# Shaping a nanobody against a Shewanella DUF2384 protein

A helical tryptophan, just ahead of a loop bearing a glutamate and prolines, is the landmark of this site on a DUF2384 domain-containing protein from Shewanella. The binder is a nanobody, numbered sequentially rather than by an antibody scheme. All structures and binding outcomes here are computed, not measured.

Target, possibly one domain of the protein: MVDVSKSRELLEKAIGQYFSENEKKYIYPLLLNWSGNADNIISWFENEPIPAFGNKTAKSLCGSGQAEQVIEYLKAIESGGFA

Starting nanobody: QVQLVESGGGSVQAGGSLRLSCAASGNISSFNPIGWFRQAPGKEREGVAALFSSDGSTYYADSVKGRFTVSLDNAKNTVYLQMNSLKPEDTALYYCAATHLTSARAALVEGAYAYWGQGTQVTVSA

Predicted starting complex, target first:
């Protein structure tokens, strides 16, 4: 069983700098519902290439000012489509 | 570097069974989900089964429900696809795929997976 409040703290430390408070209200519940494990989310954020963005990671996109594109990508996954 | 390696493919007569394995270079339970896909000659690659390591939930294509079982062995760092009651239409190249993060709605969607193995051939003769 994963402690949701511990997971939110871990996420905040690792990725919180890249998102506004309003963006966090959307993405933290979404990511934790999908994964339930902050380590998996952080591994994705830091290391997983996103083919739709030239195999850049979410961290790389956020670091170059493209956090909004990461949020739109997550919305596309939430709807189950990559139309 | 994430590497996925499938094994266990081969030839079998209809009604037979095979068990496919997917070994990962990292901790396999860090992927959520891990999935199996297949591509038959002349067809598009399709999702077969997926397992979410976070809660153990599994998803199957309708064509394989009741016959195929996906499972995870953490001690061996391996995901299995047990395929029973095989039919000639199950003949395909089977791929293991993984991602750290996707929704249940995209569990069998090819585009949701970032990492792929090379595939292992399964041939089922009538």
């Amino acid at each position: 069983m994963v402690d949701v409040s511990k997971s939110r703290e871990l996420l905040e430390k690792a990725i919180g700098q890249y998102f506004s408070e309003n963006e966090k209200k959307y993405i933290y519940p979404l990511l934790l519902n999908w994964s339930g494990n902050a380590d998996n989310i952080i591994s994705w954020f830091e290391n997983e290439p996103i083919p739709a963005f030239g195999n850049k990671t979410a961290k790389s996109l956020c670091g170059s000012g493209q956090a909004e594109q990461v949020i739109e990508y997550l919305k596309a996954i939430e709807s189950g489509g990559f139309a | 570097q994430v590497q996925l390696v499938e094994s266990g493919g081969g030839s079998v007569q209809a009604g037979g069974s095979l068990r496919l394995s997917c070994a990962a270079s990292g901790n396999i339970s860090s992927f959520n989900p891990i999935g199996w896909f297949r591509q038959a000659p002349g067809k598009e690659r399709e999702g077969v089964a997926a397992l979410f390591s976070s809660d153990g939930s599994t998803y199957y294509a309708d064509s394989v429900k009741g016959r195929f079982t996906v499972s995870l062995d953490n001690a061996k760092n391996t995901v299995y696809l047990q395929m029973n009651s095989l039919k000639p239409e199950d003949t395909a190249l089977y791929y293991c795929a993984a991602t750290h993060l996707t929704s249940a709605r995209a569990a069998l969607v090819e585009g949701a997976y970032a990492y792929w193995g090379q595939g292992t051939q399964v041939t089922v003769s009538a």

Each round makes swaps in the working design, the best nanobody so far, and is judged against it.

## Round 1

L101Q+A112Q+Y115P changes CDR3 in the starting design, which has no reliable pose to assign contacts from. The variant ranks lower and is discarded. It too lacks a dependable pose, so structure offers no explanation.

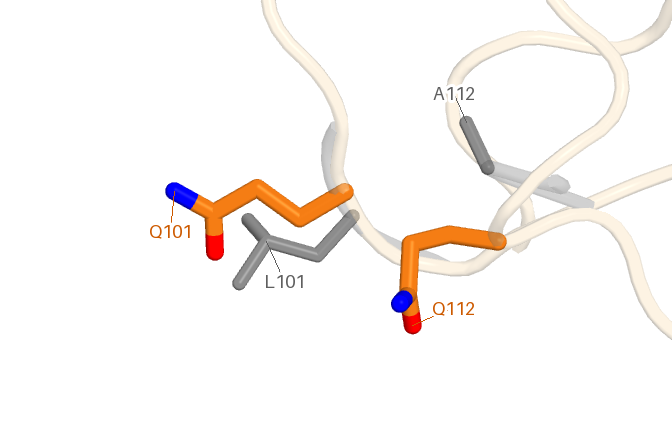
L101Q and A112Q, with the old binder laid onto the new pose, old side chains gray and new ones orange; target residues, blue in these close-ups, are too distant to draw. Each close-up shows one of several predicted models, with close polar atoms joined by dashes; the text follows the consensus of the predictions, so the two can differ.

## Round 2

T102S removes a methyl group from CDR3, again with no known contacts. It is predicted to strengthen binding greatly and enters the working design. A credible pose appears, although S102 only grazes target W34 and I77. Perhaps losing the branch lets the loop settle against the helices.

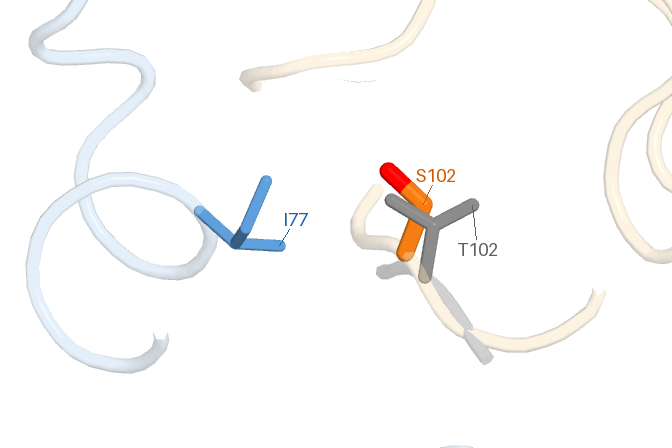
T102S beside target I77.

## Round 3

R105Y+A106W+Y115N replaces three contacting residues. Binder R105 hydrogen-bonds to the backbone of target E78 and lies against S79, A106 rests on target I77, and Y115 covers target E48 and P49. The set is computed to be strongly unfavorable, and the pose becomes unreliable. Crowding or lost contacts could be responsible, but no swap is isolated.

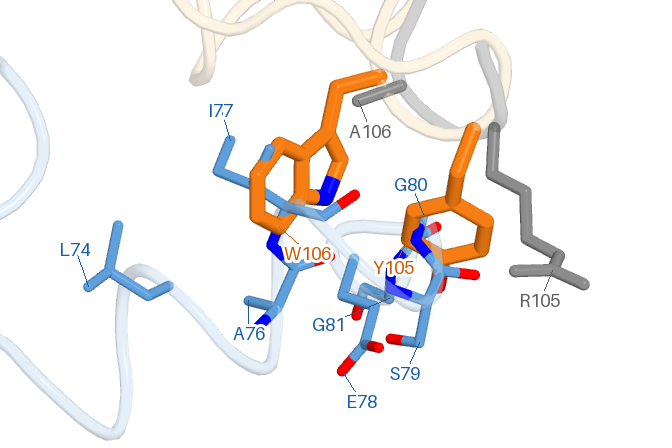
R105Y and A106W laid onto the earlier pose, near target I77, E78 and S79.

## Round 4

H100Y alters a CDR3 histidine that hydrogen-bonds to target E48 through both backbone and side chain. The variant ranks lower and is dropped. Y100 keeps the backbone bond and packs against target W44 and E48, while binder L101 reaches target I41. That packing apparently fails to repay the lost side-chain bond.

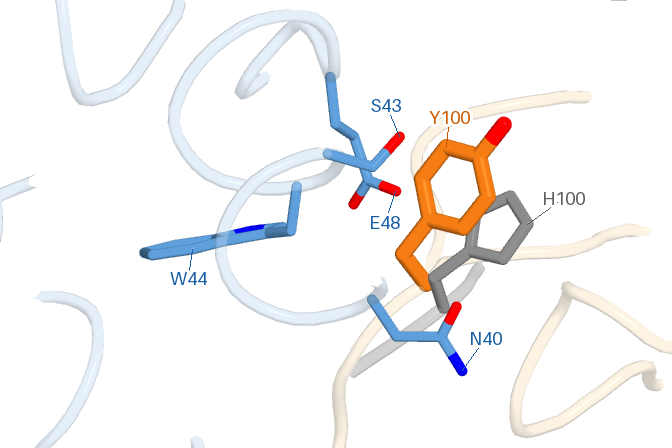
H100Y among target N40, S43, W44 and E48.

## Round 5

G111N+A114G moves a glycine along CDR3. Binder G111 brushes target P51, Y73 and F82, while A114 sits against target E48 and P49. The pair ranks far higher, and both swaps are kept.

N111 makes a backbone hydrogen bond to target Y73 and packs against F82, and the backbone of G114 bonds to target E48. Binder H100 trades its side-chain bond to E48 for packing on target S43 and W44. Glycine may allow a closer approach, though the swaps share the credit.

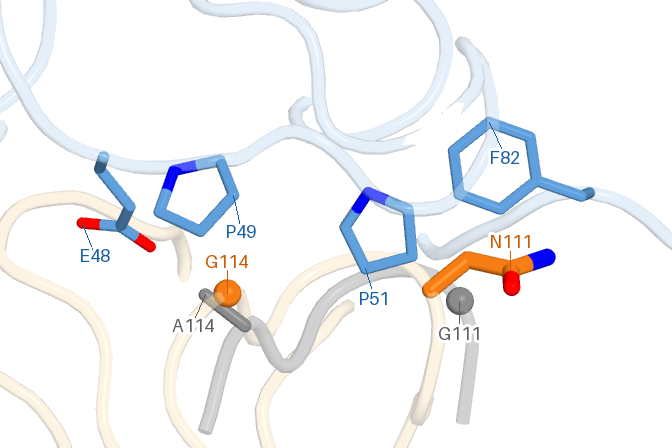
A114G and G111N with target E48, P49, P51 and F82.

## Round 6

N111M replaces the asparagine that meets target Y73 and F82. Predicted binding is essentially unchanged, so asparagine stays. Methionine retains the backbone bond to Y73 and loses the F82 packing, suggesting that the main chain matters more here.

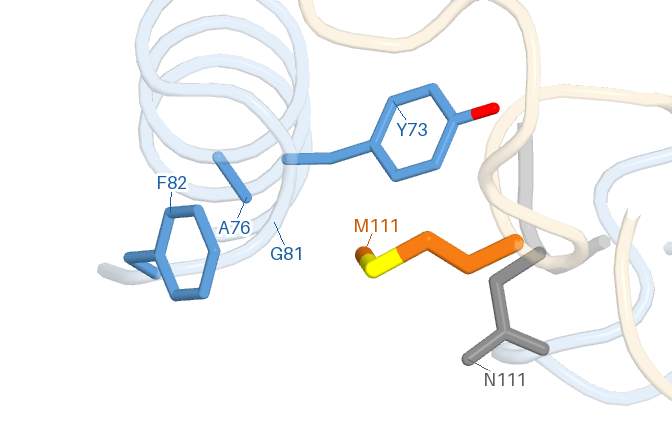
N111M near target Y73, A76, G81 and F82.

## Round 7

N32L+H100Y pairs a CDR1 residue that skims target W34 with the histidine now lying on target S43 and W44 and backbone-bonded to E48. The result ranks about level and is not adopted. L32 meets target S35, and Y100 adds target N40 to the histidine's contacts. Tyrosine may cost less than in round 4 because there is no longer a side-chain bond to lose.

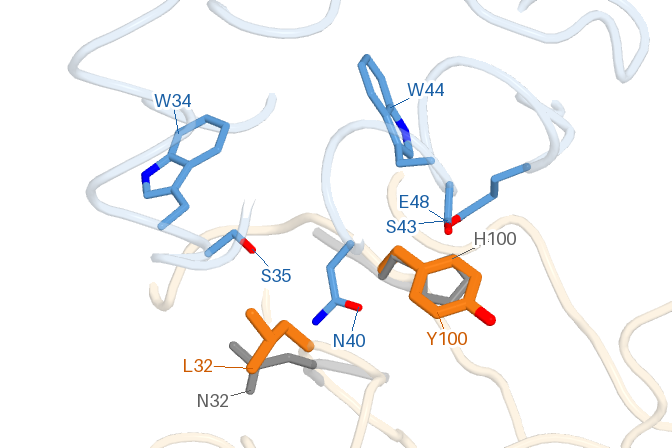
H100Y and N32L with target W34, S35, N40, S43, W44 and E48.

## Round 8

S103Y+Y115V changes a serine that nestles against target W34 and I77, hydrogen-bonding to the I77 backbone, and the tyrosine over target E48 and P49. Together they are predicted to weaken binding and are rejected.

Y103 extends to target E78 but loses the bond, and V115 hardly reaches its partners. Binder L101 leaves target L31, and R105 releases target E78 and S79, although H100 regains its side-chain bond to E48. The loop seems to shift, and either swap could be the cause.

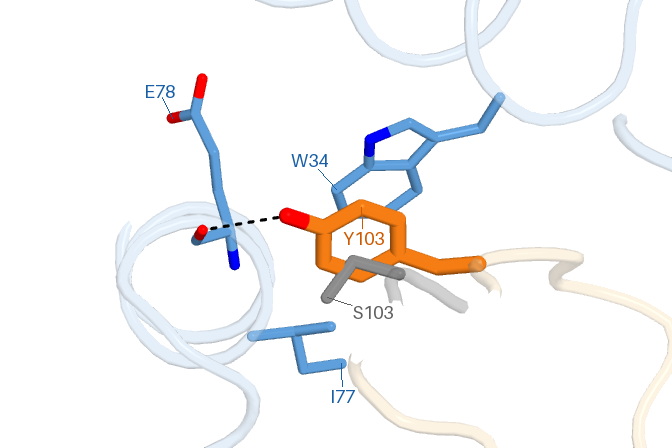
S103Y against target W34, I77 and E78.

## Round 9

I34L changes a CDR1 residue with no persistent target contact. The swap is computed to be neutral and is left out. Leucine also stays clear of the target, so this looks like a tolerated exchange of similar side chains.

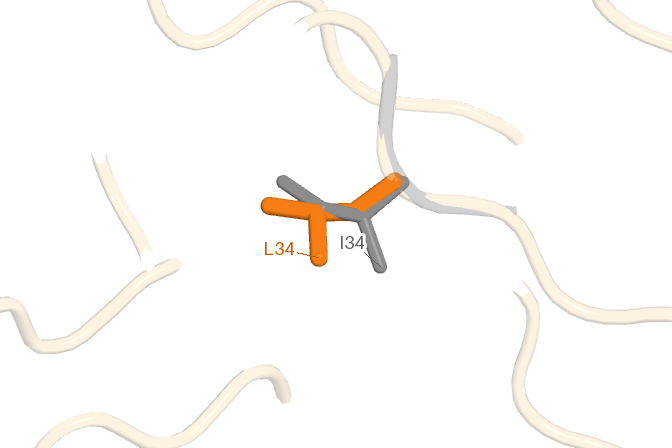
I34L, with no target residue near enough to draw.

## Round 10

Y113D puts an acid in place of a CDR3 tyrosine that only lightly touches target E48 and P51. The variant ranks far lower and is set aside. No trustworthy pose remains. The carboxylate may be repelled by target E48, or the ring may have been supporting the loop's shape.

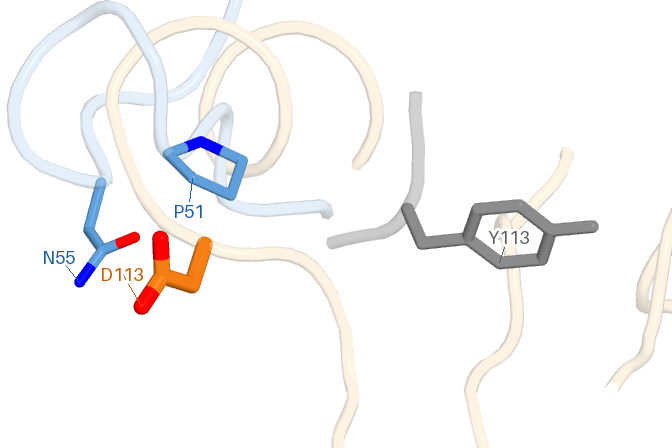
Y113D laid onto the earlier pose, near target P51 and N55.

## Round 11

I34L+H100Y combines the noncontacting isoleucine with the histidine at target S43, W44 and E48. The ranking scarcely moves, and the working design stands. L34 finds no steady partner, and Y100 again adds target N40. Since I34L alone is neutral, tyrosine appears neutral in this background too.

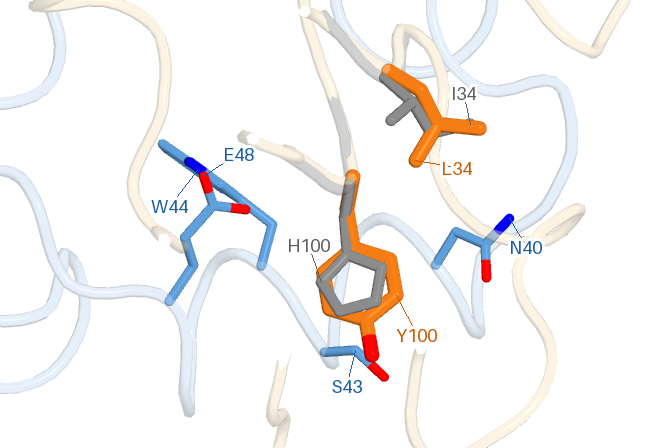
H100Y and I34L with target N40, S43, W44 and E48.

## Round 12

I34L+S102V+R105S changes that isoleucine, the serine grazing target W34 and I77, and the arginine holding target E78 and S79. Binding is predicted to weaken sharply, and none is kept.

L34 remains out of contact, V102 presses on target W34, and S105 merely brushes target I77, E78 and G80. Binder A106 loses target I77, and V109 loses target F82. Valine restores the branching that threonine had, and serine lacks arginine's reach, so either could explain the drop.

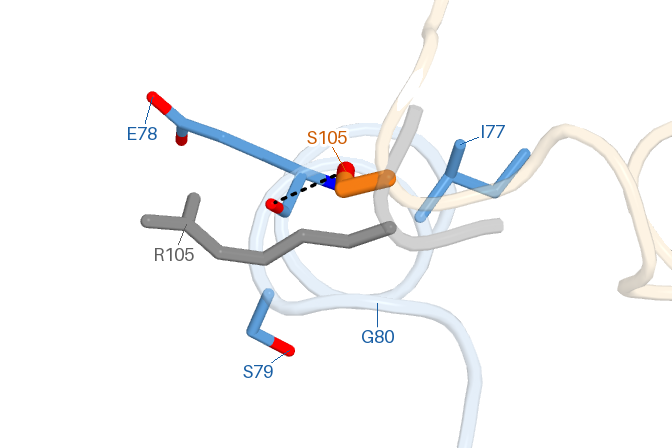
R105S beside target I77, E78, S79 and G80.

## Round 13

N32L+P33A+H100Y revisits the asparagine skimming target W34 and the histidine at target S43, W44 and E48, adding a CDR1 proline with no lasting contact. The combination is computed to be favorable and becomes the working design.

L32 only skims W34, A33 has no steady partner, and Y100 adds target N40 as before. The difference from round 7 is P33A, so it tips the balance in this combination. Contacts do not explain why, though removing proline may relax CDR1.

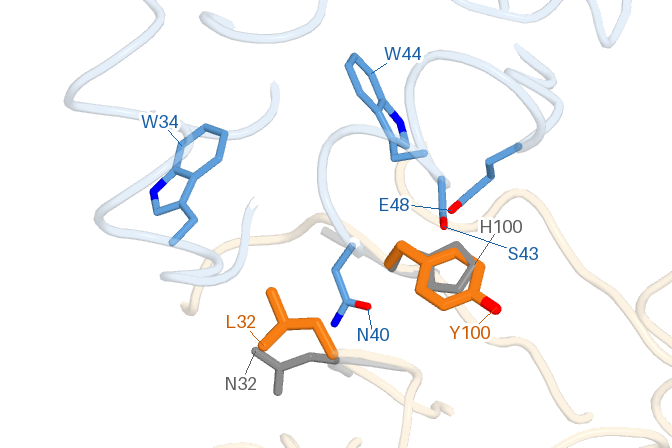
H100Y and N32L with target W34, N40, S43, W44 and E48.

## Round 14

Y113E introduces a longer acid at the tyrosine bordering target E48 and P51. It is computed to be highly unfavorable and is discarded. As with aspartate, the pose becomes uncertain, and added charge cannot be separated from loss of the ring.

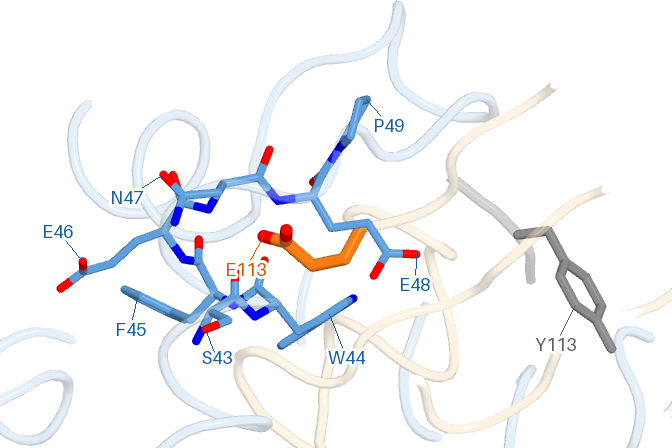
Y113E laid onto the earlier pose, alongside target S43 through P49.

## Round 15

L101F+V109L+G114D enlarges three CDR3 residues. Binder L101 fits against target L31, W34 and W44, V109 just reaches target G80, and G114 is backbone-bonded to target E48. This variant ranks much lower and is dropped. With no dependable pose, an overfilled hydrophobic patch and an acid beside E48 are only candidate explanations.

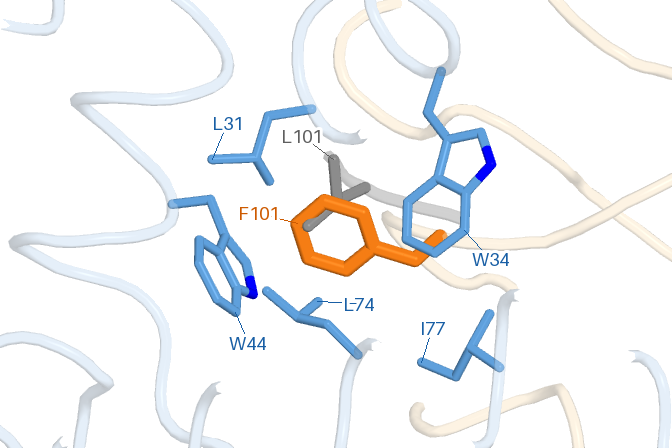
L101F among target L31, W34, W44, L74 and I77.

## Round 16

Y100W+N111L+G114H replaces the tyrosine on target N40, S43 and W44, the asparagine now only brushing target P51, A52 and Y73, and the glycine. Binder Y100 and G114 both make backbone bonds to target E48. The swaps are predicted to weaken binding severely and are rejected. The pose is again unreliable. Extra bulk near E48 is a plausible cause, though no single swap can be blamed.

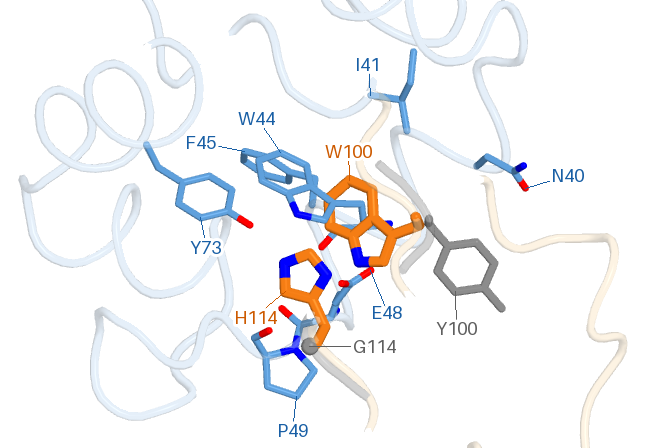
Y100W and G114H laid onto the earlier pose, near target N40, W44, E48 and P49.

## What this target wants

The best design comes from round 13 and carries N32L+P33A+H100Y+T102S+G111N+A114G. It ranks far higher than the start and has a confidently predicted interface.

Final nanobody: QVQLVESGGGSVQAGGSLRLSCAASGNISSFLAIGWFRQAPGKEREGVAALFSSDGSTYYADSVKGRFTVSLDNAKNTVYLQMNSLKPEDTALYYCAATYLSSARAALVENAYGYWGQGTQVTVSA

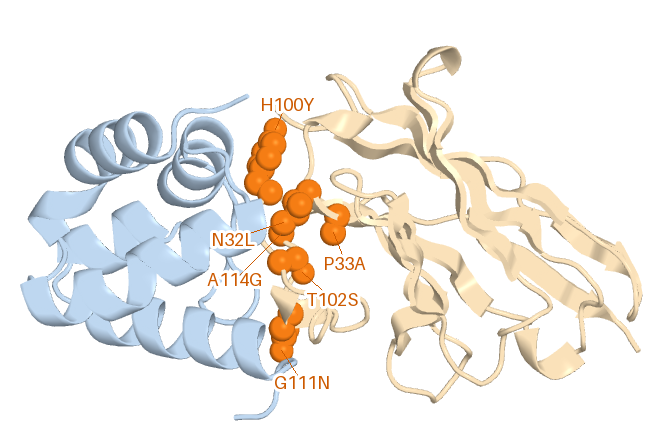
The final complex, target pale blue and binder pale orange, with side chains that differ from the start as orange spheres.

The predictions favor a CDR3 that combines hydrophobic packing with backbone hydrogen bonds. Binder L101 lays a medium-sized aliphatic side chain against target L31, W34 and W44. Small S103 and A106 fit against target I77, with S103 bonding to its backbone, while the long R105 reaches the backbone of target E78.

Target E48 is the polar hub, bonding to binder T99 and the backbones of Y100 and G114. Binder Y115 covers target E48 and P49 and bonds to the N47 and E48 backbone. Histidine or tyrosine serves at binder position 100 once N111 and G114 are present. CDR1 contributes a backbone bond from S30 to target N40, and alanine is favored at 33 alongside L32 and Y100.

The clearest single-swap preferences are serine over threonine at binder position 102 and tyrosine over either acid at 113. With less certainty, because these swaps come in groups, the predictions disfavor enlarging binder positions 101, 103, 106 or 114 and replacing R105 or Y115.